The target is an ABM domain-containing protein from Pseudomonas.

Target sequence: MLVSAINTVEIHANQGRSNEVGTRLPRMLDVLNSTTPCVAYTFTASKHDNASWIVSGYWQSETQMQAHFSHPELTGFMELLWSGAISHIQFNSFVVDANEVT

Starting antibody Fv, with heavy (HC) and light (LC) chains each numbered sequentially: VH: QVQLVQSGAEVKKPGASVKVSCKAFGYTFLNYFMHWVRQAPGQGLEWVGWILPSWNWKNYAQKFQGRVTMTRDTSISTAYMELSRLRSDDTAVYYCARFSDSNNLRSDGEYWGQGTMVTVSS VL: DIQMTQSPSSVSASVGDRVTIACRASQSVFNWLNWYQQRPGKAPQLLIYAASNLQSGVPSRFSGSGSGTDFTLTINSLQPEDFATYYCQQGRGLPVTFGGGTKLEIK

The two are predicted to dock like this:
Amino acid sequence: MLVSAINTVEIHANQGRSNEVGTRLPRMLDVLNSTTPCVAYTFTASKHDNASWIVSGYWQSETQMQAHFSHPELTGFMELLWSGAISHIQFNSFVVDANEVT
Amino acid sequence: QVQLVQSGAEVKKPGASVKVSCKAFGYTFLNYFMHWVRQAPGQGLEWVGWILPSWNWKNYAQKFQGRVTMTRDTSISTAYMELSRLRSDDTAVYYCARFSDSNNLRSDGEYWGQGTMVTVSS
Amino acid sequence: DIQMTQSPSSVSASVGDRVTIACRASQSVFNWLNWYQQRPGKAPQLLIYAASNLQSGVPSRFSGSGSGTDFTLTINSLQPEDFATYYCQQGRGLPVTFGGGTKLEIK
């Protein structure tokens, strides 16, 4: 299964709020995995501070990735920010260059 | 330094469309939400919506859903707001803005464009 | 939607006066409440963020207070440049919403 596009969310929790973030992220990702055509939606917690995560969505096409950006579950990232649970959030997307395949 | 520079004033007839541009300088355009806010003459501020350039991720106020389209061109760090089926009560100054959106506002700052007057008259 | 109710809608005051402007949210916005000043013909300018923090370059005669649903902007010892319209804005939820504004006029 070829991954052609990736979106990421970098998250830093505020002091004392890591458990709240760590509880909400898996539930959000379960919804995204079951309701979108992603290859996978995963997260990785930082081993050094237990308060940082990188959420990654993997897609077979940029078109599928772009279409999911209207998904209502994504507002959960903004709700985490606005509730004061996180101190930093950054959203990125990448297209994998198929020319690099040998 | 951060700056948002908008396109010039527009005069339109009812039923037409308008597309306002907002070019960003001095920061990583992809990483911040761009908001659109309008102000009718003598009236208050009304939020139209936002776009996140990196995701092409959009949210519109319900009042504008179906009539507004927000886009961007990441190669020239420019956001756009297009409003269709214009009517006289769409006459307003339209602003783009990069709001403060975190608990650590001092590092991000907040910036507004100069505004674009859109006049809808027959 | 979170409604922002701002009062008074206008106030007349003299240079040197103390003015207080109130903003009430229909549900808690915690401290995600900003205050803006807008002079005629200009874009709004951020004065106060996170309810009580002065934006860089804002004179100390401006102060903000409150949390949850009830917020106050206070201007001590009004100066001639303070005669403008003031808006509160919540950044807790979507849609982003503003108060109706308070026009501060010279008496």

All structures here are models, and their effects on binding are computed estimates, untested by experiment.

The first candidate, HC Asn31Thr/Phe33Ile/Ser102Leu, is predicted to bind far more weakly than the starting design, which remains the parent sequence. HC Phe33 originally lies against target Met78 and Phe91, and the variant cannot be placed reliably. Losing that ring is a plausible cause, but the three edits cannot be separated.

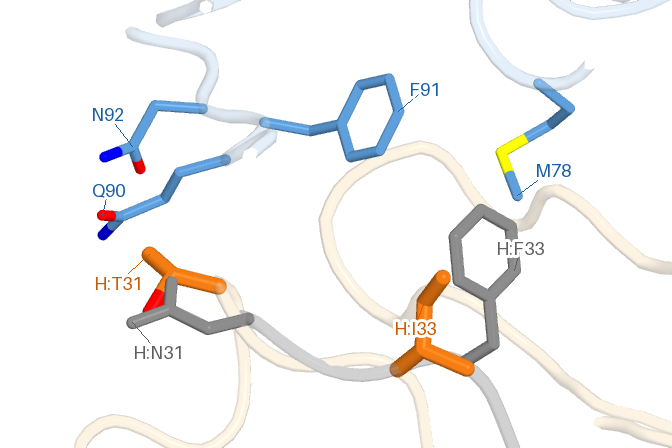
HC Asn31Thr/Phe33Ile near target Met78, Gln90, Phe91 and Asn92, with old side chains gray, new ones orange and target residues blue. Dashes in these pictures mark polar contacts in a single prediction; some don't hold up in repeat predictions, and the text doesn't count them.

HC Asn31Phe alone ranks far worse. The asparagine only grazes target Gln90, Phe91 and Asn92, yet phenylalanine leaves no dependable model of the complex. This edge of the site may suit a small polar residue better than a bulky ring.

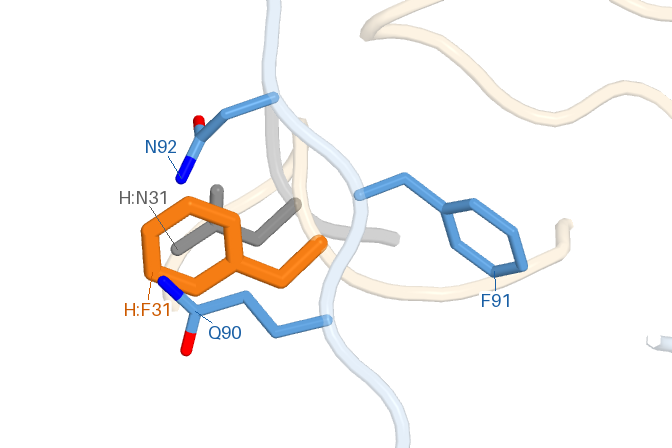
HC Asn31Phe beside target Gln90, Phe91 and Asn92.

With HC Asp101Leu and LC Leu94Ile, predicted affinity is higher, and both edits enter the parent sequence. HC Leu101 brushes target Leu81, as the aspartate did, and also Ile89, while LC position 94 stays against target Trp82. Removing a charge from beside hydrophobic residues may help, although neither edit is tested alone.

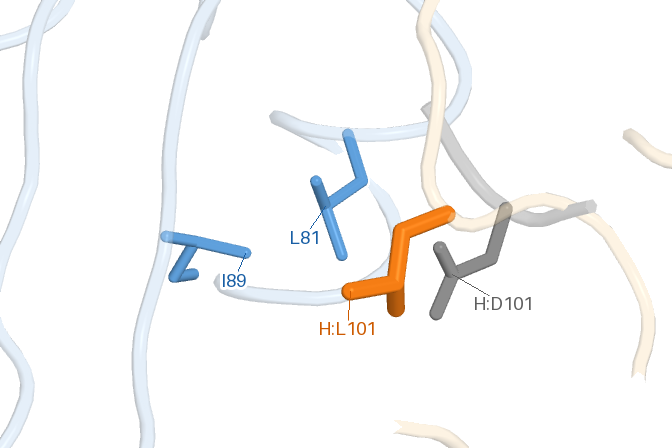
HC Asp101Leu with target Leu81 and Ile89.

HC Leu52Phe is expected to be a much weaker binder. Leucine rests on target Phe91, whereas the variant has no convincing bound arrangement. Both side chains are hydrophobic, so the larger, flatter ring probably fits the space poorly.

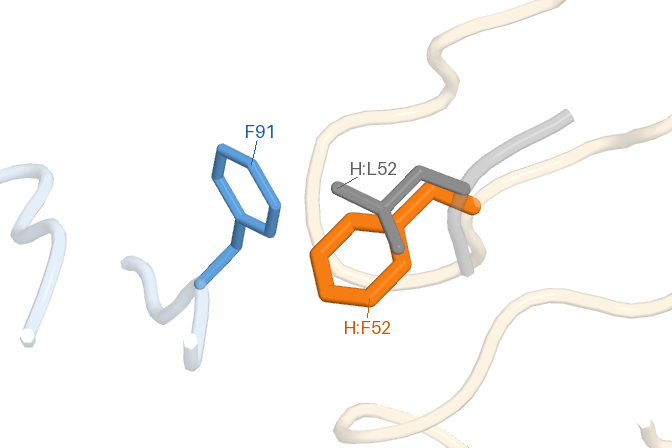
HC Leu52Phe next to target Phe91.

LC Gly91Ser is inferior by the score. Glycine makes a marginal contact with target Trp82, and serine keeps no consistent contact at all. A change in loop geometry is possible, but so small a difference in contacts does not establish the cause.

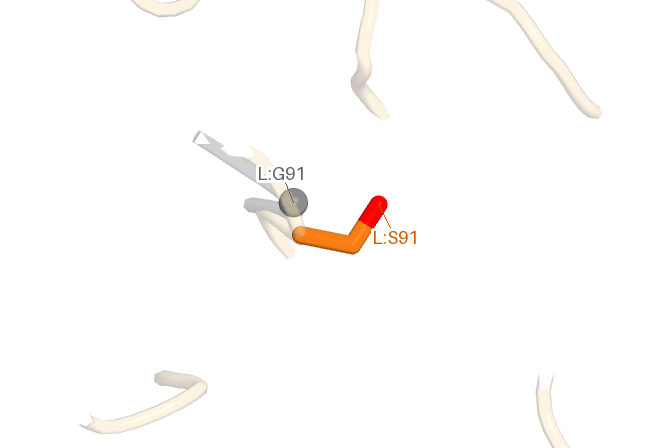
LC Gly91Ser, with the old binder overlaid on the new pose and no target residue near enough to draw.

LC Phe30Thr is predicted to bind more tightly and is carried forward. In the parent sequence the phenylalanine has no persistent partner, while threonine just reaches target Trp82. The larger changes are elsewhere: HC Asn31 gains a hydrogen bond to target Gln90, and HC Asn103 bonds to the backbone of target Ile89. The benefit may therefore be indirect, arising from how the antibody settles.

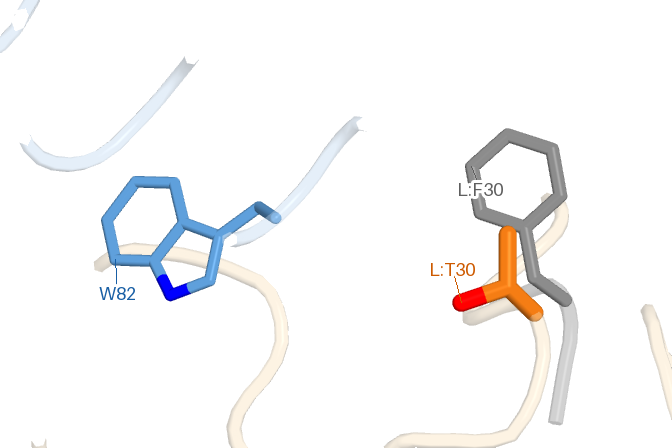
LC Phe30Thr near target Trp82, with the old binder overlaid on the new pose.

Combining HC Trp55Ile with LC Asn31Ser/Ile94Pro gives much lower predicted affinity. HC Trp55 spans target Asn7, Val9, Phe69, Leu74, Phe91 and Asn92 and hydrogen-bonds to the Asn92 backbone. Isoleucine retains only the packing with Phe69, Phe91 and Asn92, and other hydrogen bonds to target Gln90 and Ser93 disappear. Contacts at the LC edits change little, which suggests, without proving, that the missing tryptophan matters most.

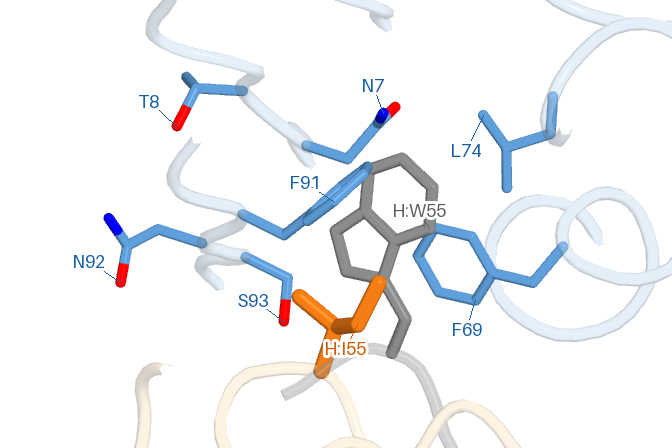
HC Trp55Ile among target Asn7, Thr8, Phe69, Leu74, Phe91, Asn92 and Ser93.

The candidate LC Arg92Ser/Ile94Tyr ranks far worse. Arginine lies along target Trp82 and hydrogen-bonds to its backbone, while the short serine hardly reaches it. Tyrosine preserves the Trp82 contact at LC position 94, but HC Asn103 loses its bonds to target Ile89. Either edit could be responsible.

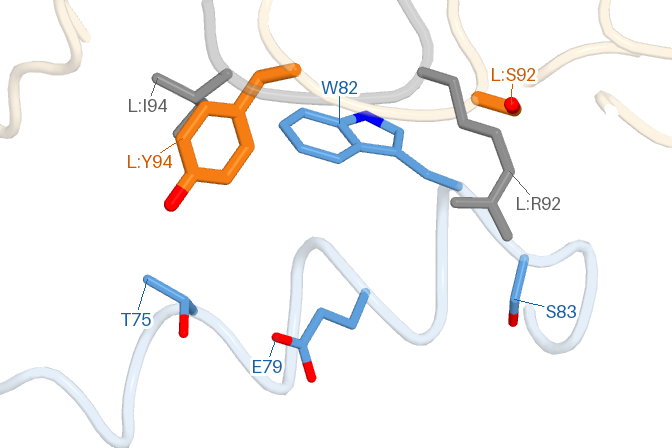
LC Arg92Ser/Ile94Tyr with target Thr75, Glu79, Trp82 and Ser83.

HC Phe33Leu/Trp55Ile is predicted to bind much more weakly. HC Leu33 only skims target Met78, where phenylalanine covered both Met78 and Phe91. HC Ile55 gains a backbone hydrogen bond to target Gln66 but gives up Asn7, Val9 and Leu74. The antibody shifts and loses bonds to target Ile89, Asn92 and Ser93, suggesting that the aromatic pair helps hold its orientation.

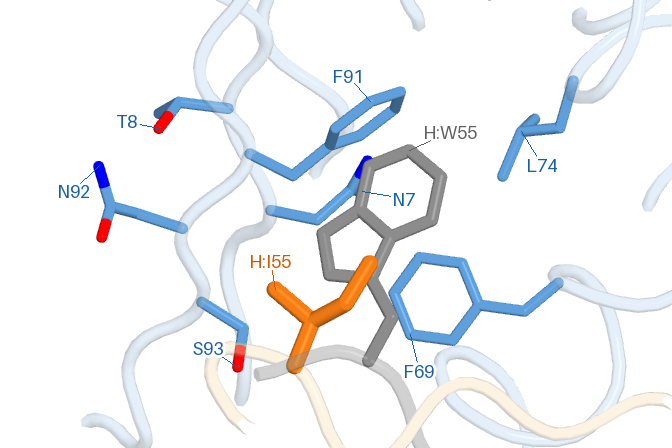
HC Trp55Ile with nearby target residues, including Phe69, Phe91, Asn92 and Ser93.

Pairing HC Trp55Ile with LC Ile94Leu is far inferior by the score. HC Ile55 again bonds to target Gln66 while losing the tryptophan's reach and its bond to Asn92. LC Leu94 leaves target Trp82 for a glancing contact with Thr75. The new hydrogen bond apparently cannot offset these losses.

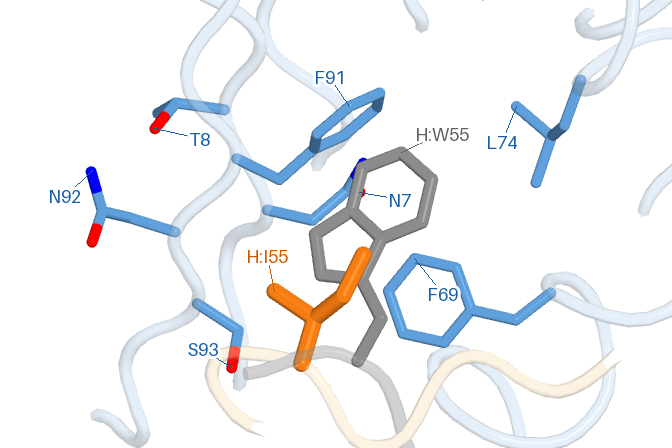
HC Trp55Ile and its target surroundings, including Asn7, Leu74 and Phe91.

HC Ser102Met/Asn103Phe is expected to be a weaker binder. HC Asn103 packs against target Ile89 and hydrogen-bonds to its backbone, and phenylalanine exchanges all this for contact with target Met78. HC position 102 stays peripheral. Added hydrophobic surface seems a poor substitute for the polar pairing, though the edits are not isolated.

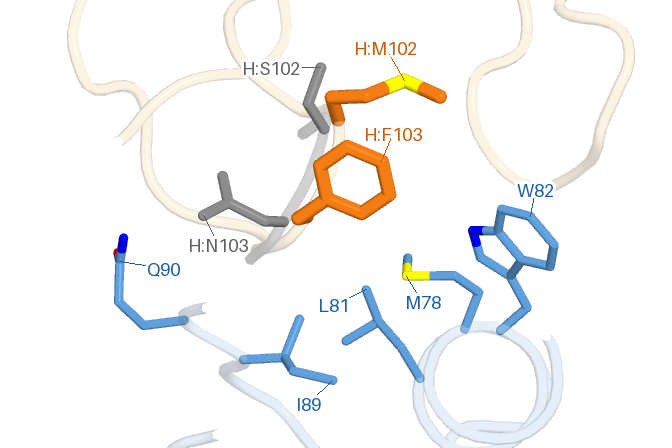
HC Ser102Met/Asn103Phe with target Met78, Leu81, Trp82, Ile89 and Gln90.

For HC Trp55His/Asn104Ser with LC Trp32Leu, predicted affinity is far lower. No reliable complex emerges. The edits shrink both HC Trp55 and LC Trp32, which covers target Leu81 and Trp82, so two separate patches probably suffer together. HC Asn104 had only faint contacts to lose.

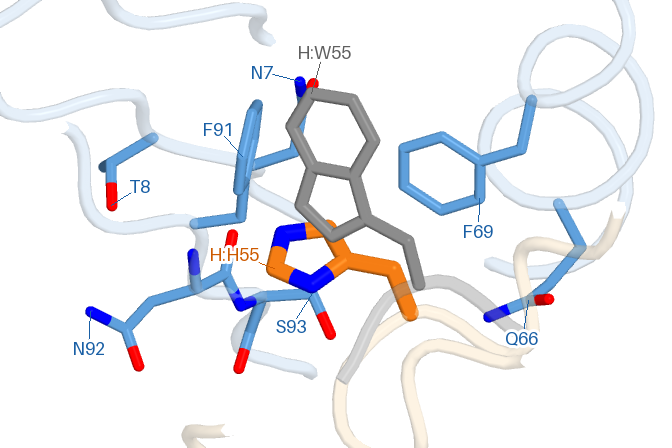
HC Trp55His overlaid on the earlier pose, near target Asn7, Gln66, Phe69, Phe91 and Asn92.

HC Ser54Thr/Leu105Ala with LC Val96Phe ranks better and becomes the parent sequence. Threonine keeps a hydroxyl and adds a methyl group: it gives up serine's bond to the target Phe91 backbone, but packs against Phe91 and Asn92 and bonds more extensively with Ser93. LC Phe96 reaches target Trp82, which valine did not, and HC Trp50 joins it there. HC Ala105 loses a faint contact with target Ser87. Both areas of new packing may contribute.

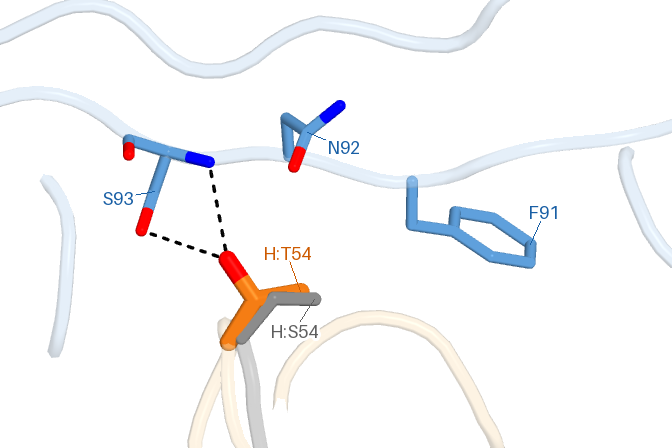
HC Ser54Thr beside target Phe91, Asn92 and Ser93.

HC Trp55Glu is predicted to bind far more weakly. The tryptophan's broad contact gives way to a complex that cannot be modeled with confidence. This single edit shows the position's importance, probably because a charged carboxylate cannot replace an indole against target Val9, Phe69, Leu74 and Phe91.

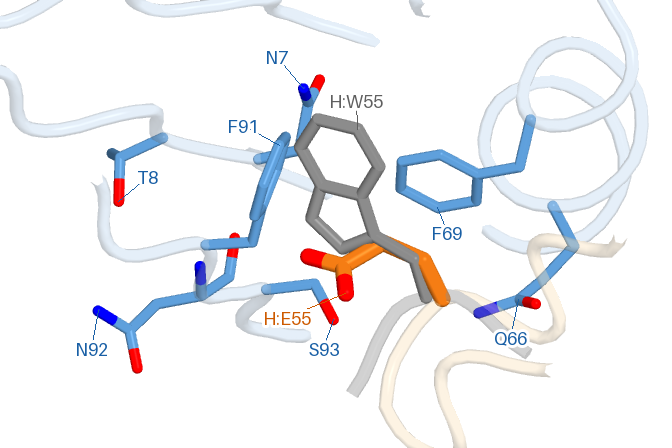
HC Trp55Glu among target Asn7, Thr8, Gln66, Phe69, Phe91, Asn92 and Ser93.

A much weaker binder is also expected from HC Trp55Ile/Asn104Pro. HC position 104 has no stable target contact before or after. Isoleucine again covers less of the target, and HC Phe33 and Thr54 both lose hold of target Phe91. Hydrophobicity alone appears insufficient at HC position 55.

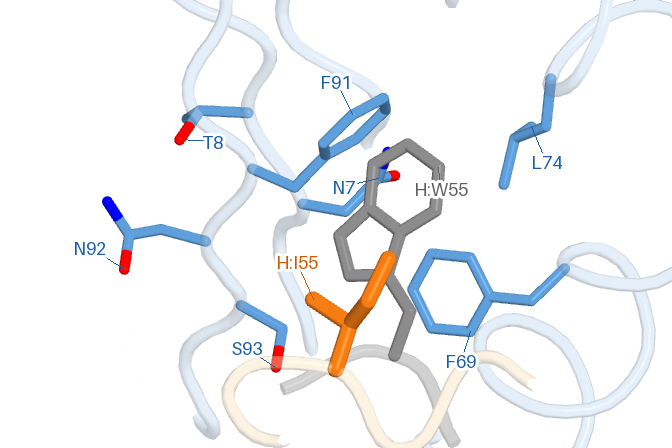
HC Trp55Ile shown with target residues including Phe69, Leu74, Phe91 and Ser93.

LC Ile94Asn ranks far worse. Asparagine still meets target Trp82, but the LC Arg92 salt bridge to target Glu79, the LC Trp32 bond to the Trp82 backbone and the HC Trp57 contact with target Thr75 all vanish. A nonpolar side chain here may support the surrounding interactions.

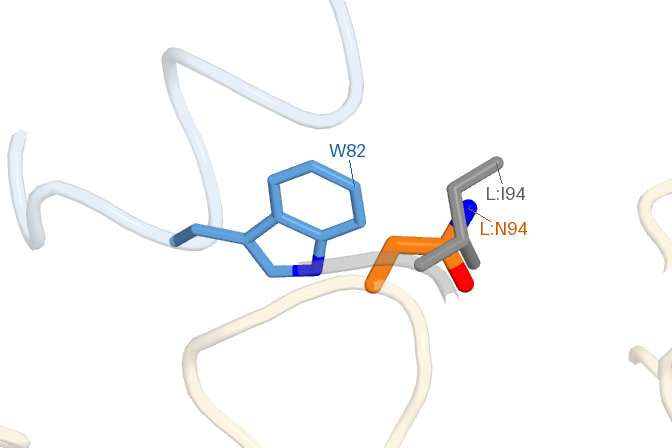
LC Ile94Asn next to target Trp82.

With HC Asn31Tyr/Trp50Phe/Asn104Tyr, predicted affinity is much lower. Neither tyrosine makes more than light contact. HC Phe50 keeps target Trp82 but loses Met78, and HC Thr54 loses its bonds to target Ser93. The result fits the earlier cost of a ring at HC position 31, although any of the edits could contribute.

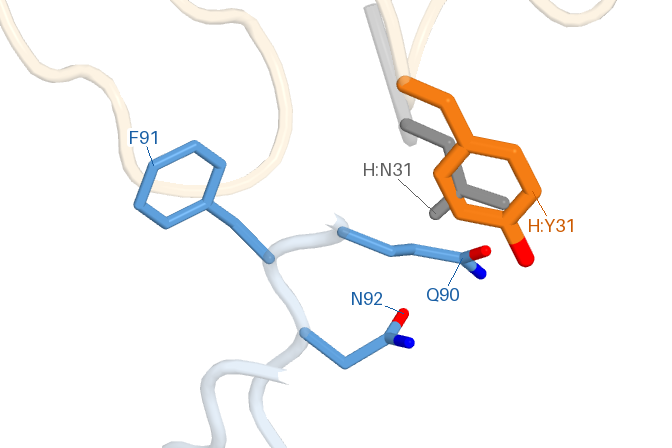
HC Asn31Tyr beside target Gln90, Phe91 and Asn92.

HC Leu101Phe with LC Gly91Arg/Ile94Leu ranks about the same, so the parent sequence stands. HC Phe101 packs against target Met78, Ile89 and Phe91, where leucine only brushed Leu81, and both LC positions keep their Trp82 contacts. The contacts do not explain why the extra packing brings no net gain. Accommodation of arginine at LC position 91 also argues against simple crowding as the reason for serine's earlier result.

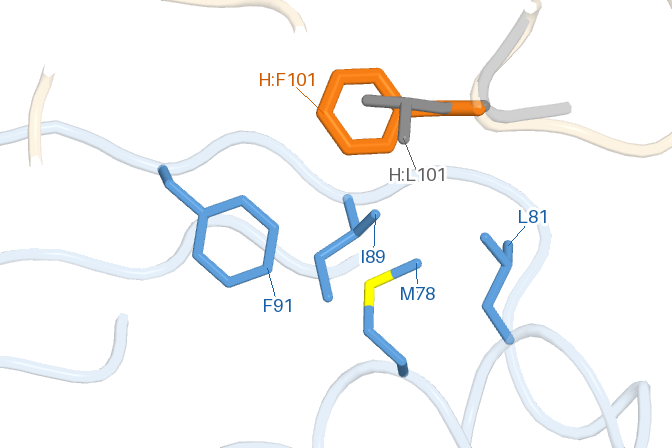
HC Leu101Phe with target Met78, Leu81, Ile89 and Phe91.

The best design overall carries HC Ser54Thr/Asp101Leu/Leu105Ala and LC Phe30Thr/Leu94Ile/Val96Phe. It is predicted to bind far more tightly than the starting design, and its interface is modeled with confidence.

Final sequence: VH: QVQLVQSGAEVKKPGASVKVSCKAFGYTFLNYFMHWVRQAPGQGLEWVGWILPTWNWKNYAQKFQGRVTMTRDTSISTAYMELSRLRSDDTAVYYCARFSLSNNARSDGEYWGQGTMVTVSS VL: DIQMTQSPSSVSASVGDRVTIACRASQSVTNWLNWYQQRPGKAPQLLIYAASNLQSGVPSRFSGSGSGTDFTLTINSLQPEDFATYYCQQGRGIPFTFGGGTKLEIK

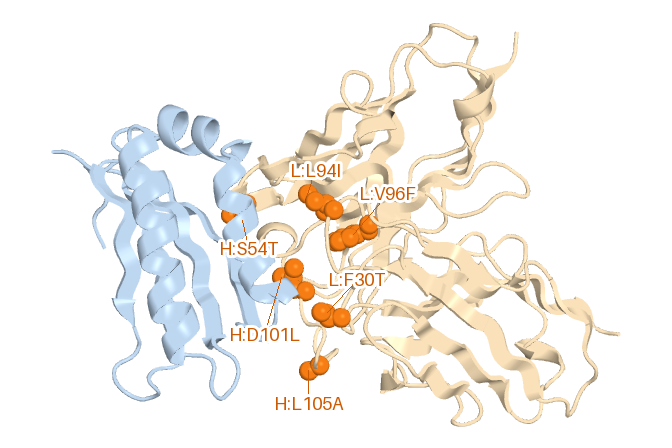
The whole final complex, with the target pale blue, the binder pale orange and side chains that differ from the start as orange spheres.

The predictions favor a binder that covers two hydrophobic patches on this target. Around target Phe91, Met78 and Phe69, they favor aromatic HC Phe33 and Trp57, leucine at HC position 52, and especially HC Trp55, which combines broad packing with a hydrogen bond to the target backbone. A small hydroxyl-bearing residue, HC Thr54, suits the strand at target Ser93. Around target Trp82, the favored arrangement uses the rings of HC Trp50, LC Trp32 and LC Phe96, an aliphatic residue at LC position 94, and LC Arg92 reaching target Glu79.

At the margins, the predictions prefer threonine to phenylalanine at LC position 30 and glycine to serine at LC position 91. They disfavor smaller or charged replacements for HC Trp55, aromatic rings at HC positions 31 and 52, and a polar amide at LC position 94. New hydrophobic contacts do not by themselves ensure higher predicted affinity, particularly when they displace existing hydrogen bonds.